Helical minibinder variants against a DUF1330 domain-containing protein

The target was a DUF1330 domain-containing protein from Gammaproteobacteria.

Target sequence: MIFKTVVATLFTLSGLAPALAATPAYYIAEFQATDLDAIKPYSAQVESTFRPFGGRFIVRGGEPDVKEGFGAQGRLVVIKFESLKNAQDWYSSVAYQKIIPIRHRAGNSRTYIVEGLPELAPVTP

Starting binder: QEESLEEEIDLLEEELLNLYYYVKRLAKNGGGGNKKDKQEEIKKLKEKIKQLKQKIKQKKQQLQQQQQQ

Predicted structure:
């Protein structure tokens, strides 16, 4: 008589380990129009260019309350992305590069992308 | 429709802020050019600011009414 006992072994599931911190990135712009009407096609299109990259406006039309110094050199824009790569991929994207000349003809800007502080990512079920 | 009205308000507020900075730059950059023409342009732009503010106010009231229905 050969009797094999099958032991059901409960394996550890993929645990509920803390999610790694995500490091957002921010596109920051200061825009001074030299042609007020020329910027309008850019303004109407720009959100559609960054939305596929997970971008969203977090500052768009807020008037700065300047406390010291001269403040921003024009309208301040901040677009938040979930990563530096997403922001960089957006900036170099065909869709965005197509509309950049509109902004260049319409005024002067200072623009830069910077990483923010790490944030906890949502826990994946 | 709610998203369209919200985006329209955002674009108008952006336009208003661009106009604010444009007028500030004109006022700070006195000198060169015809002073009377510059002052008349600033006056016209300030009137546009008033019109934009009123338009934004009306659209915000419209949005609030839509959200309460």
């Amino acid at each position: 008589m050969i009797f094999k006992t099958v032991v059901a072994t409960l394996f550890t599931l993929s645990g509920l380990a803390p999610a790694l911190a995500a490091t957002p990135a921010y596109y920051i712009a200061e825009f001074q129009a030299t042609d007020l009407d020329a910027i309008k096609p850019y303004s109407a299109q720009v959100e559609s260019t960054f939305r596929p990259f997970g971008g969203r406006f977090i500052v768009r039309g807020g008037e700065p309350d300047v406390k010291e110094g001269f403040g921003a050199q024009g309208r301040l824009v901040v677009i938040k992305f979930e990563s530096l790569k997403n922001a960089q991929d957006w900036y170099s994207s065909v869709a965005y590069q197509k509309i950049i000349p509109i902004r260049h003809r319409a005024g002067n800007s200072r623009t830069y992308i910077v990483e923010g502080l790490p944030e906890l990512a949502p826990v994946t079920p | 429709q709610e998203e369209s009205l919200e985006e329209e308000i955002d674009l108008l507020e952006e336009e208003l802020l661009n106009l604010y900075y444009y007028v500030k730059r004109l006022a700070k950059n006195g000198g060169g050019g015809n002073k009377k023409d510059k002052q008349e342009e600033i006056k016209k732009l300030k009137e546009k600011i008033k019109q934009l503010k009123q338009k934004i106010k009306q659209k915000k009231q419209q949005l609030q009414q839509q959200q309460q229905q």

All structures and verdicts on binding here came from computation, not experiment.

Trial 1 swapped Y to K at position 20, in the binder's first helix. This was predicted to be advantageous and became the running best. Y20 had made no lasting contact, whereas K20 formed a salt bridge with E63 in a target loop, probably putting an idle position to use. The binder's Y21 also gained a hydrogen bond to the backbone of target G74.

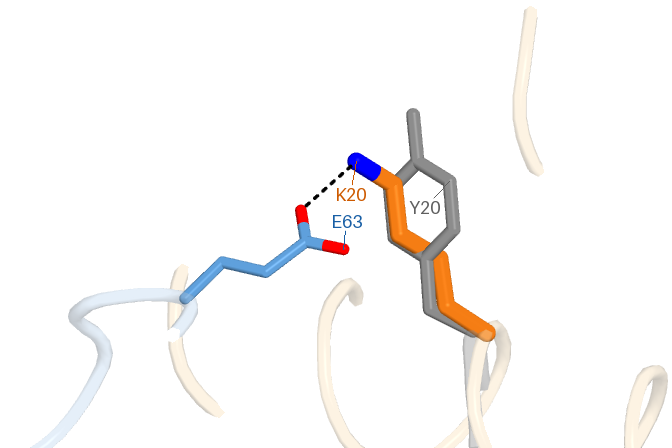
Y to K at position 20 with target E63, showing the old side chain in gray, the new in orange and target residues in blue. Dashes in these pictures mark polar contacts in a single prediction; the discussion ignores those that don't recur across predictions.

Trial 2, E to R at position 15, was predicted to be severely damaging and was dropped. E15 had formed a salt bridge with K40 on a target helix, and the variant could not be placed reliably. Two facing positive charges may have repelled each other.

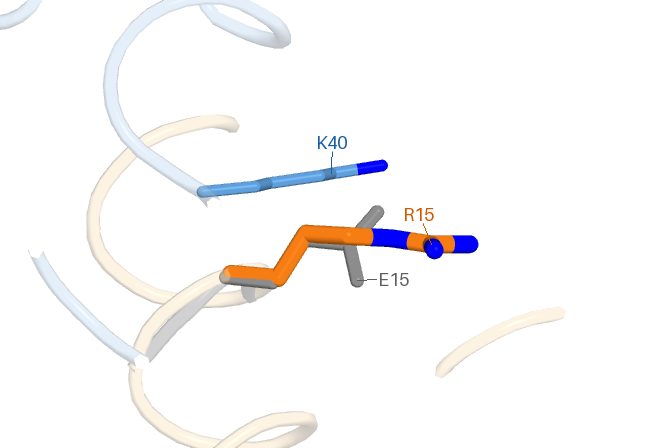
E to R at position 15, overlaid on the earlier pose, with target K40.

In trial 3, E to Q at position 14 was predicted to be highly damaging and was not kept. E14 had paired with target R60 and R75 and hydrogen-bonded to target S43. Glutamine has a similar shape but no charge, so the loss of a dependable binding mode suggested that the charge mattered.

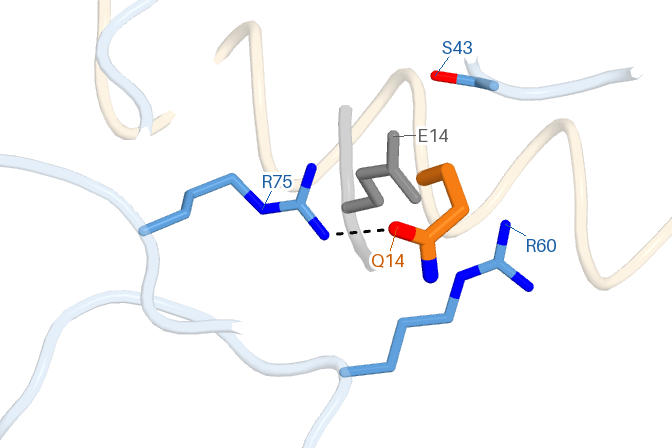
E to Q at position 14 with target S43, R60 and R75.

Trial 4 combined E to R at position 7, L to F at position 11, E to W at position 14 and L to I at position 17. The set was predicted to be very damaging and was discarded. No clear pose emerged. Losing E14's salt bridges could have sufficed, though the binder's L11 and L17 had also rested against the target.

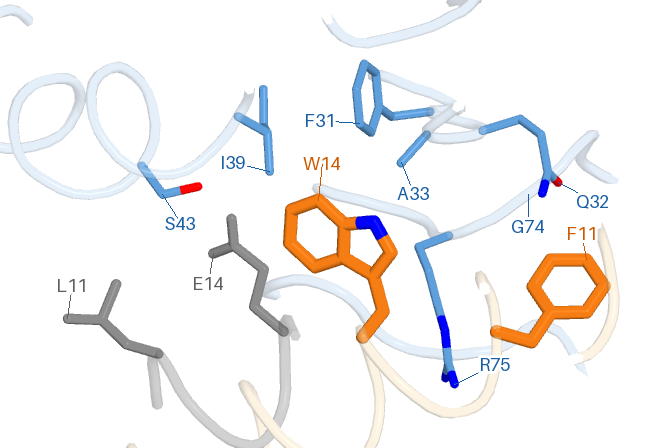
The swaps at positions 11 and 14 with target residues including F31, S43 and R75.

Trial 5 made E to K at position 13, E to P at position 15, N to A at position 18 and Y to E at position 21. Predicted to be severely damaging, it was set aside. The placement became uncertain once the side chains meeting target K40, F31, G74 and R75 were replaced. Proline also tends to disrupt helices.

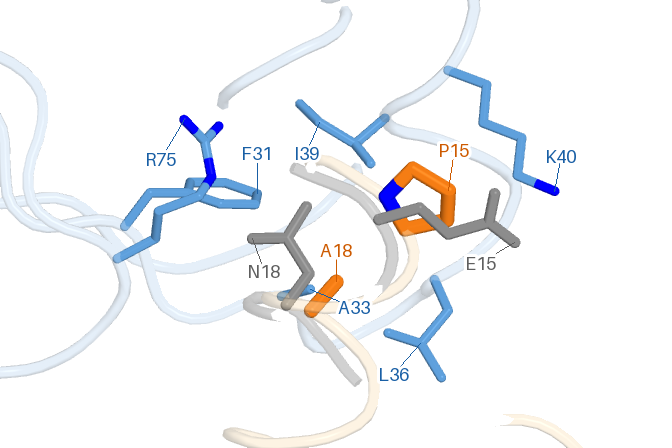
The swaps at positions 15 and 18, overlaid on the earlier pose, with target residues including F31, K40 and R75.

Trial 6 brought D to Y at position 10, L to Q at position 17, N to D at position 18 and Y to F at position 21. Together they were predicted to be advantageous and became the running best. The binder's D18 replaced a hydrogen bond to target R75 with a salt bridge, and its F21 lay along target A72 to R75. Y10 and Q17 kept their predecessors' partners, while the binder's E7 gained a salt bridge with target R60. Better charge pairing plausibly helped, but no swap was isolated.

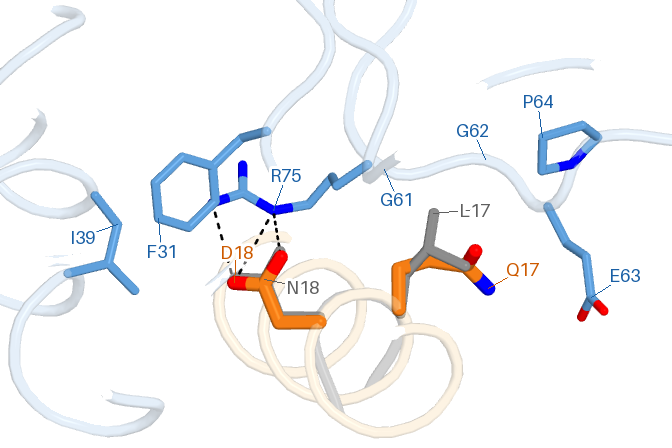
The swaps at positions 17 and 18 with target residues including F31, E63 and R75.

Trial 7 tested L to A at position 11, Q to E at position 17, D to T at position 18 and Y to S at position 22. The prediction was that these were highly damaging, and none was retained. No trustworthy pose was found. Possible causes included losing the D18 salt bridge, placing an acid near target E63, and shrinking the side chains against target S43 and L36.

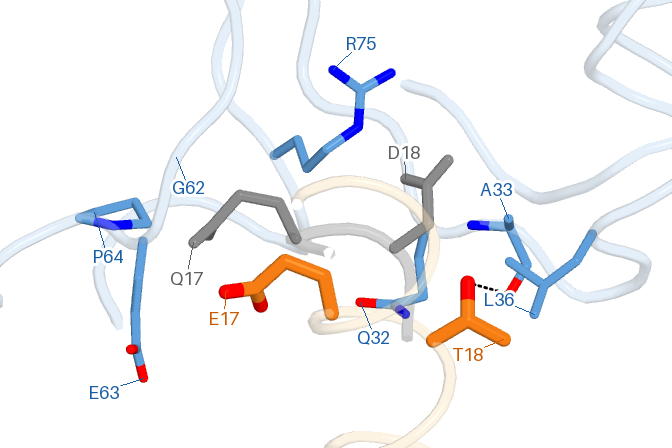
The swaps at positions 17 and 18 with target residues including A33, E63 and R75.

In trial 8, E to R at position 7, E to D at position 15, Q to L at position 17 and K to S at position 20 were predicted to be severely damaging and were dropped. The binder's R7 moved to target A44, giving up the salt bridge with target R60, and its S20 no longer reached target E63. However, the binder's K24 took over that partner and its D15 still paired with target K40, so the contacts did not fully explain the size of the loss.

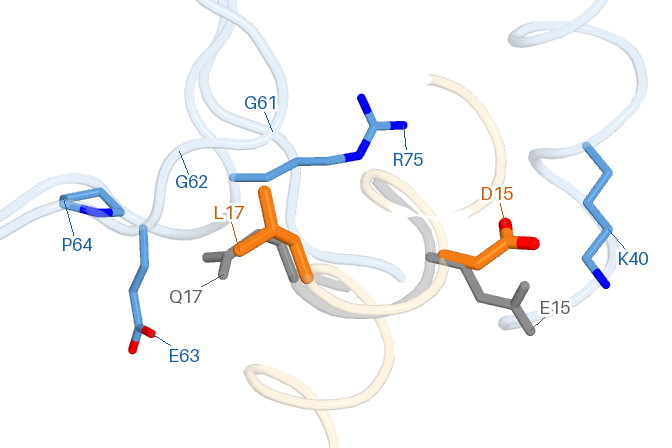
The swaps at positions 15 and 17 with target residues including K40, E63 and R75.

Trial 9 joined E to Q at position 14, L to F at position 19, K to I at position 20 and F to T at position 21. It was predicted to be very damaging and went no further. The binder had no reliable placement, perhaps because it lost the charges facing target R60, R75 and E63 along with the ring at position 21.

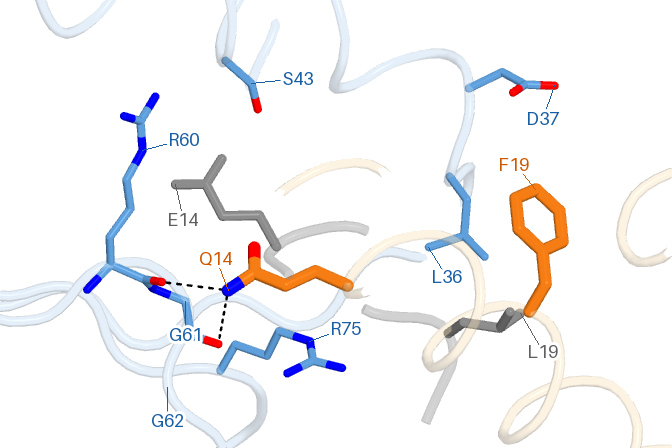
The swaps at positions 14 and 19 with target residues including L36, R60 and R75.

Trial 10, E to K at position 6, was predicted to be tolerated, with essentially no change, and the running best stood. Neither side chain engaged the target consistently, which likely made the charge reversal harmless.

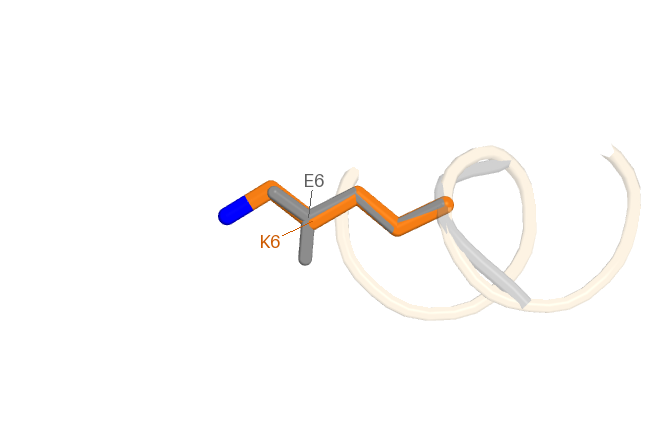
E to K at position 6, with no target residue near enough to draw.

Trial 11 made L to F at position 11, D to Y at position 18 and R to S at position 25. These were predicted to be highly damaging and were discarded. The pose was left uncertain. The binder's D18 had paired with target R75, and its R25 had hydrogen-bonded to the backbone of target A33, so either loss may have contributed.

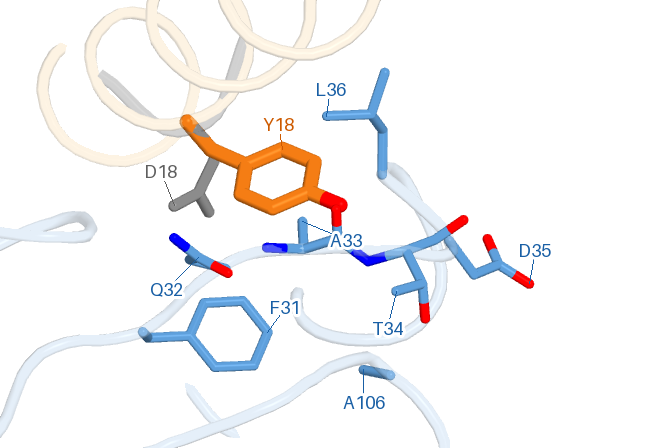
D to Y at position 18, overlaid on the earlier pose, with target residues including F31, A33 and L36.

For trial 12, Y to F at position 10, E to Q at position 14 and Q to L at position 17 were predicted to be damaging and were not kept. The binder's F10 and L17 largely preserved the earlier packing. Its Q14 hydrogen-bonded to target R75 but formed no salt bridges. Here the complex survived without the charge, although its absence probably still carried a cost.

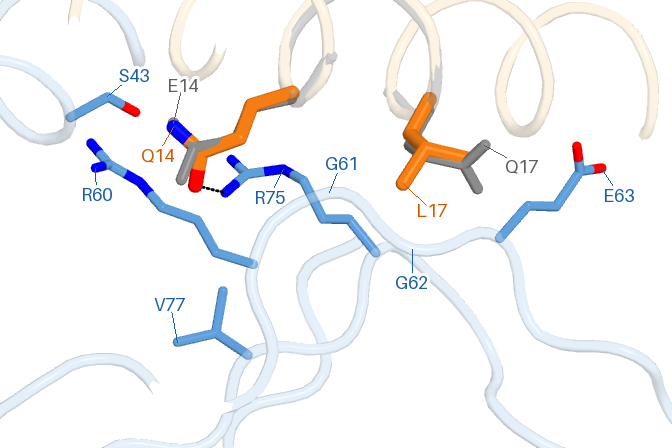
The swaps at positions 14 and 17 with target residues including R60, E63 and R75.

Trial 13 introduced Q to S at position 1, E to K at position 13 and L to T at position 19. The combination was predicted to be advantageous and became the running best. Where E13 had only grazed target G61, K13 settled against it, and the binder's Q17 gained contact with target G62. S1 made no lasting contact and T19 merely brushed target L36. A closer fit to the glycine loop was a possible, unproven explanation.

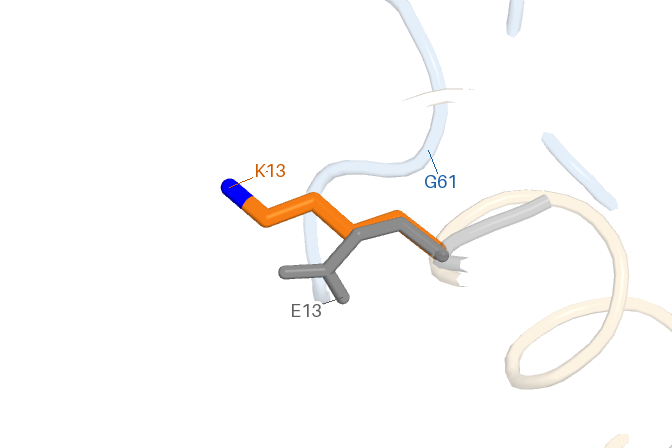
E to K at position 13 with target G61.

Trial 14 tested D to Y at position 18 alone. It was predicted to be severely damaging and was dropped. D18 had nestled against target F31, A33 and R75, and with tyrosine no dependable pose remained. The bulky, neutral ring could not form the salt bridge and may have crowded the site.

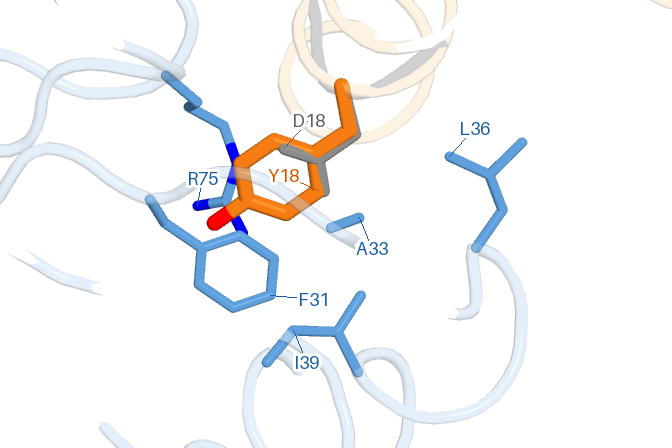
D to Y at position 18, overlaid on the earlier pose, with target residues including F31, A33 and R75.

Trial 15 combined E to Q at position 7, Y to F at position 10, F to Q at position 21 and, in the second helix, L to M at position 45. The result was predicted to be damaging and was set aside. The binder's Q7 lost the salt bridge with target R60. Its Q21 gained backbone hydrogen bonds to target G74 and R75 but stopped packing against the latter, apparently not enough to offset the losses.

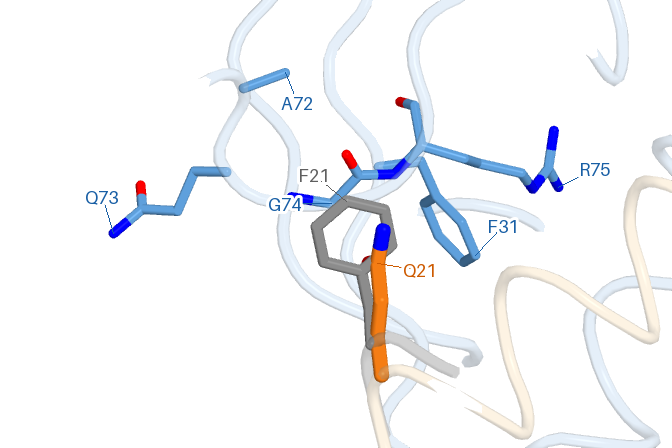
F to Q at position 21 with target F31 and A72 to R75.

In trial 16, L to M at position 11, E to Q at position 15 and Q to F at position 17 were predicted to be damaging, leaving the running best unchanged. The binder's Q15 still touched target K40 but without a salt bridge. Its F17 left target G61 and G62 and lost the hydrogen bond to target E63. New nonpolar contacts seemingly failed to make up for the polar ones.

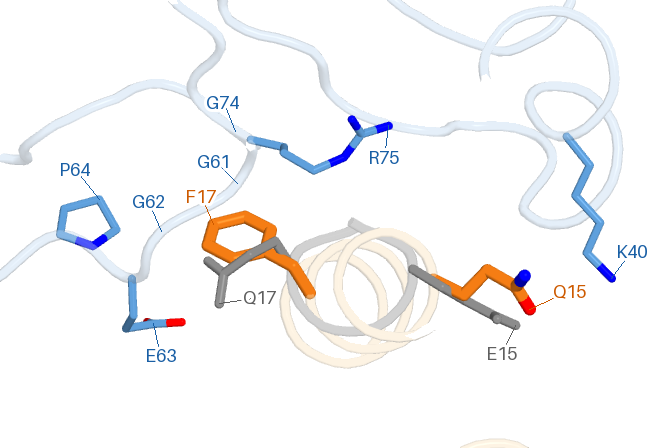
The swaps at positions 15 and 17 with target residues including K40, E63 and P64.

Trial 17 made E to Y at position 14, K to H at position 20, F to L at position 21 and Y to N at position 22. Predicted to be very damaging, it was discarded. The variant could not be positioned with confidence, plausibly because both the salt bridges and the aromatic packing at these positions were disrupted.

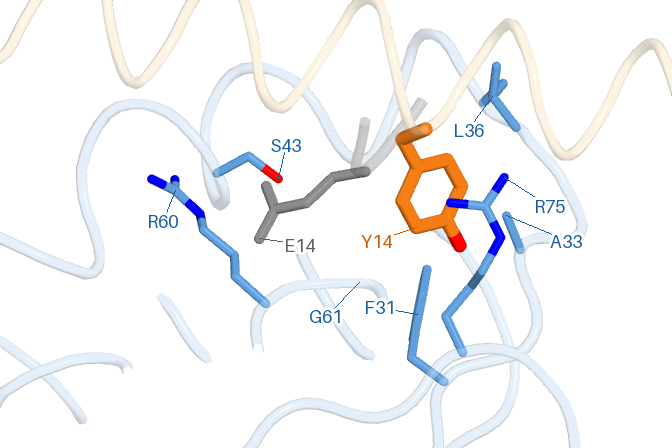
E to Y at position 14 with target residues including S43, R60 and R75.

Trial 18 tested L to I at position 11, E to G at position 14, R to E at position 25 and K to L at position 48. These were predicted to be severely damaging and were dropped. Again no clear pose formed. Glycine offered target R60 and R75 no side chain and may have loosened the helix, obscuring any benefit from removing the binder's K48 charge near target K40.

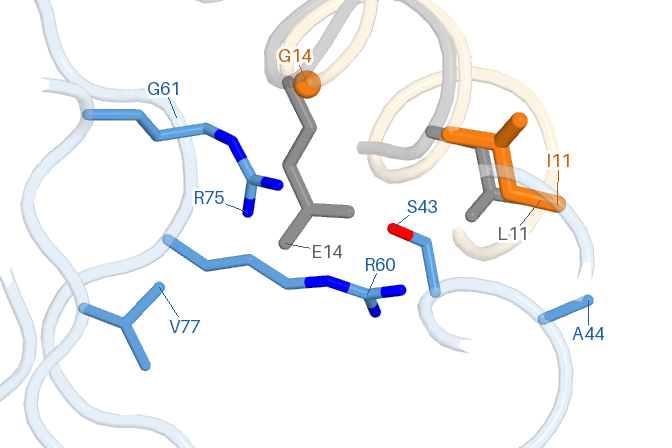
The swaps at positions 11 and 14, overlaid on the earlier pose, with target residues including S43, R60 and R75.

Trial 19 combined E to T at position 15, F to L at position 21, Y to Q at position 22 and R to D at position 25. The set was predicted to be highly damaging and was not retained. The binder's T15 scarcely reached target K40, its Q22 lost target T34, and its D25 lost the hydrogen bond to target A33. L21 kept its partners, so the other losses seemed likelier causes.

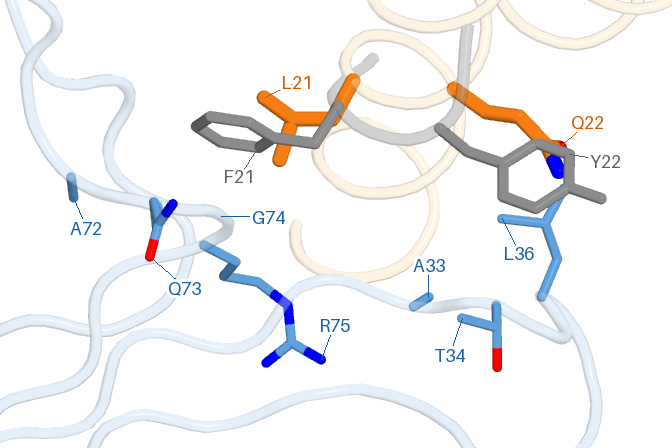
The swaps at positions 21 and 22 with target residues including T34, L36, G74 and R75.

The overall best was the trial 13 design, carrying the swaps from trials 1, 6 and 13. It had a confidently modelled interface and was predicted to be a large improvement on the start.

Final binder: SEESLEEEIYLLKEELQDTKFYVKRLAKNGGGGNKKDKQEEIKKLKEKIKQLKQKIKQKKQQLQQQQQQ

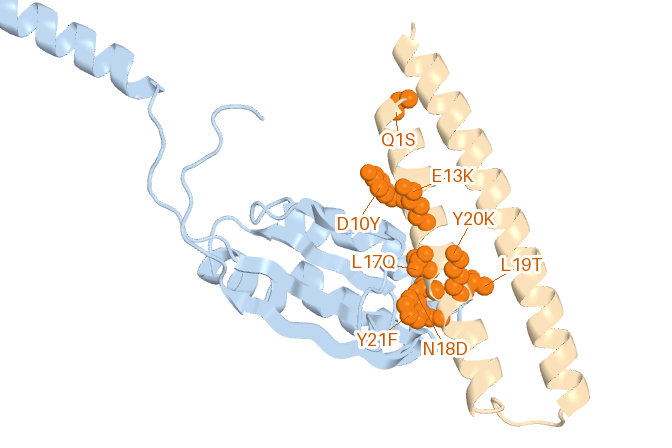
The final complex, with the target pale blue, the binder pale orange and side chains differing from the start as orange spheres.

The predictions favored a first helix whose charges complemented the target's. Single swaps supported E14 facing target R60 and R75, E15 facing target K40, a small acid at position 18 beside target R75, and K20 facing target E63. Evidence from combined swaps was less direct. It favored E7 and Y10 against target R60, L11 against target S43, K13 and Q17 along the target's G61 to E63 loop, aromatic rings at positions 21 and 22 against target G74, R75, T34 and L36, and R25 reaching the target A33 backbone. The changes to avoid, by these predictions, were neutralizing position 14, reversing the charge at position 15, putting a bulky neutral ring at position 18, and stripping several of these contacts at once.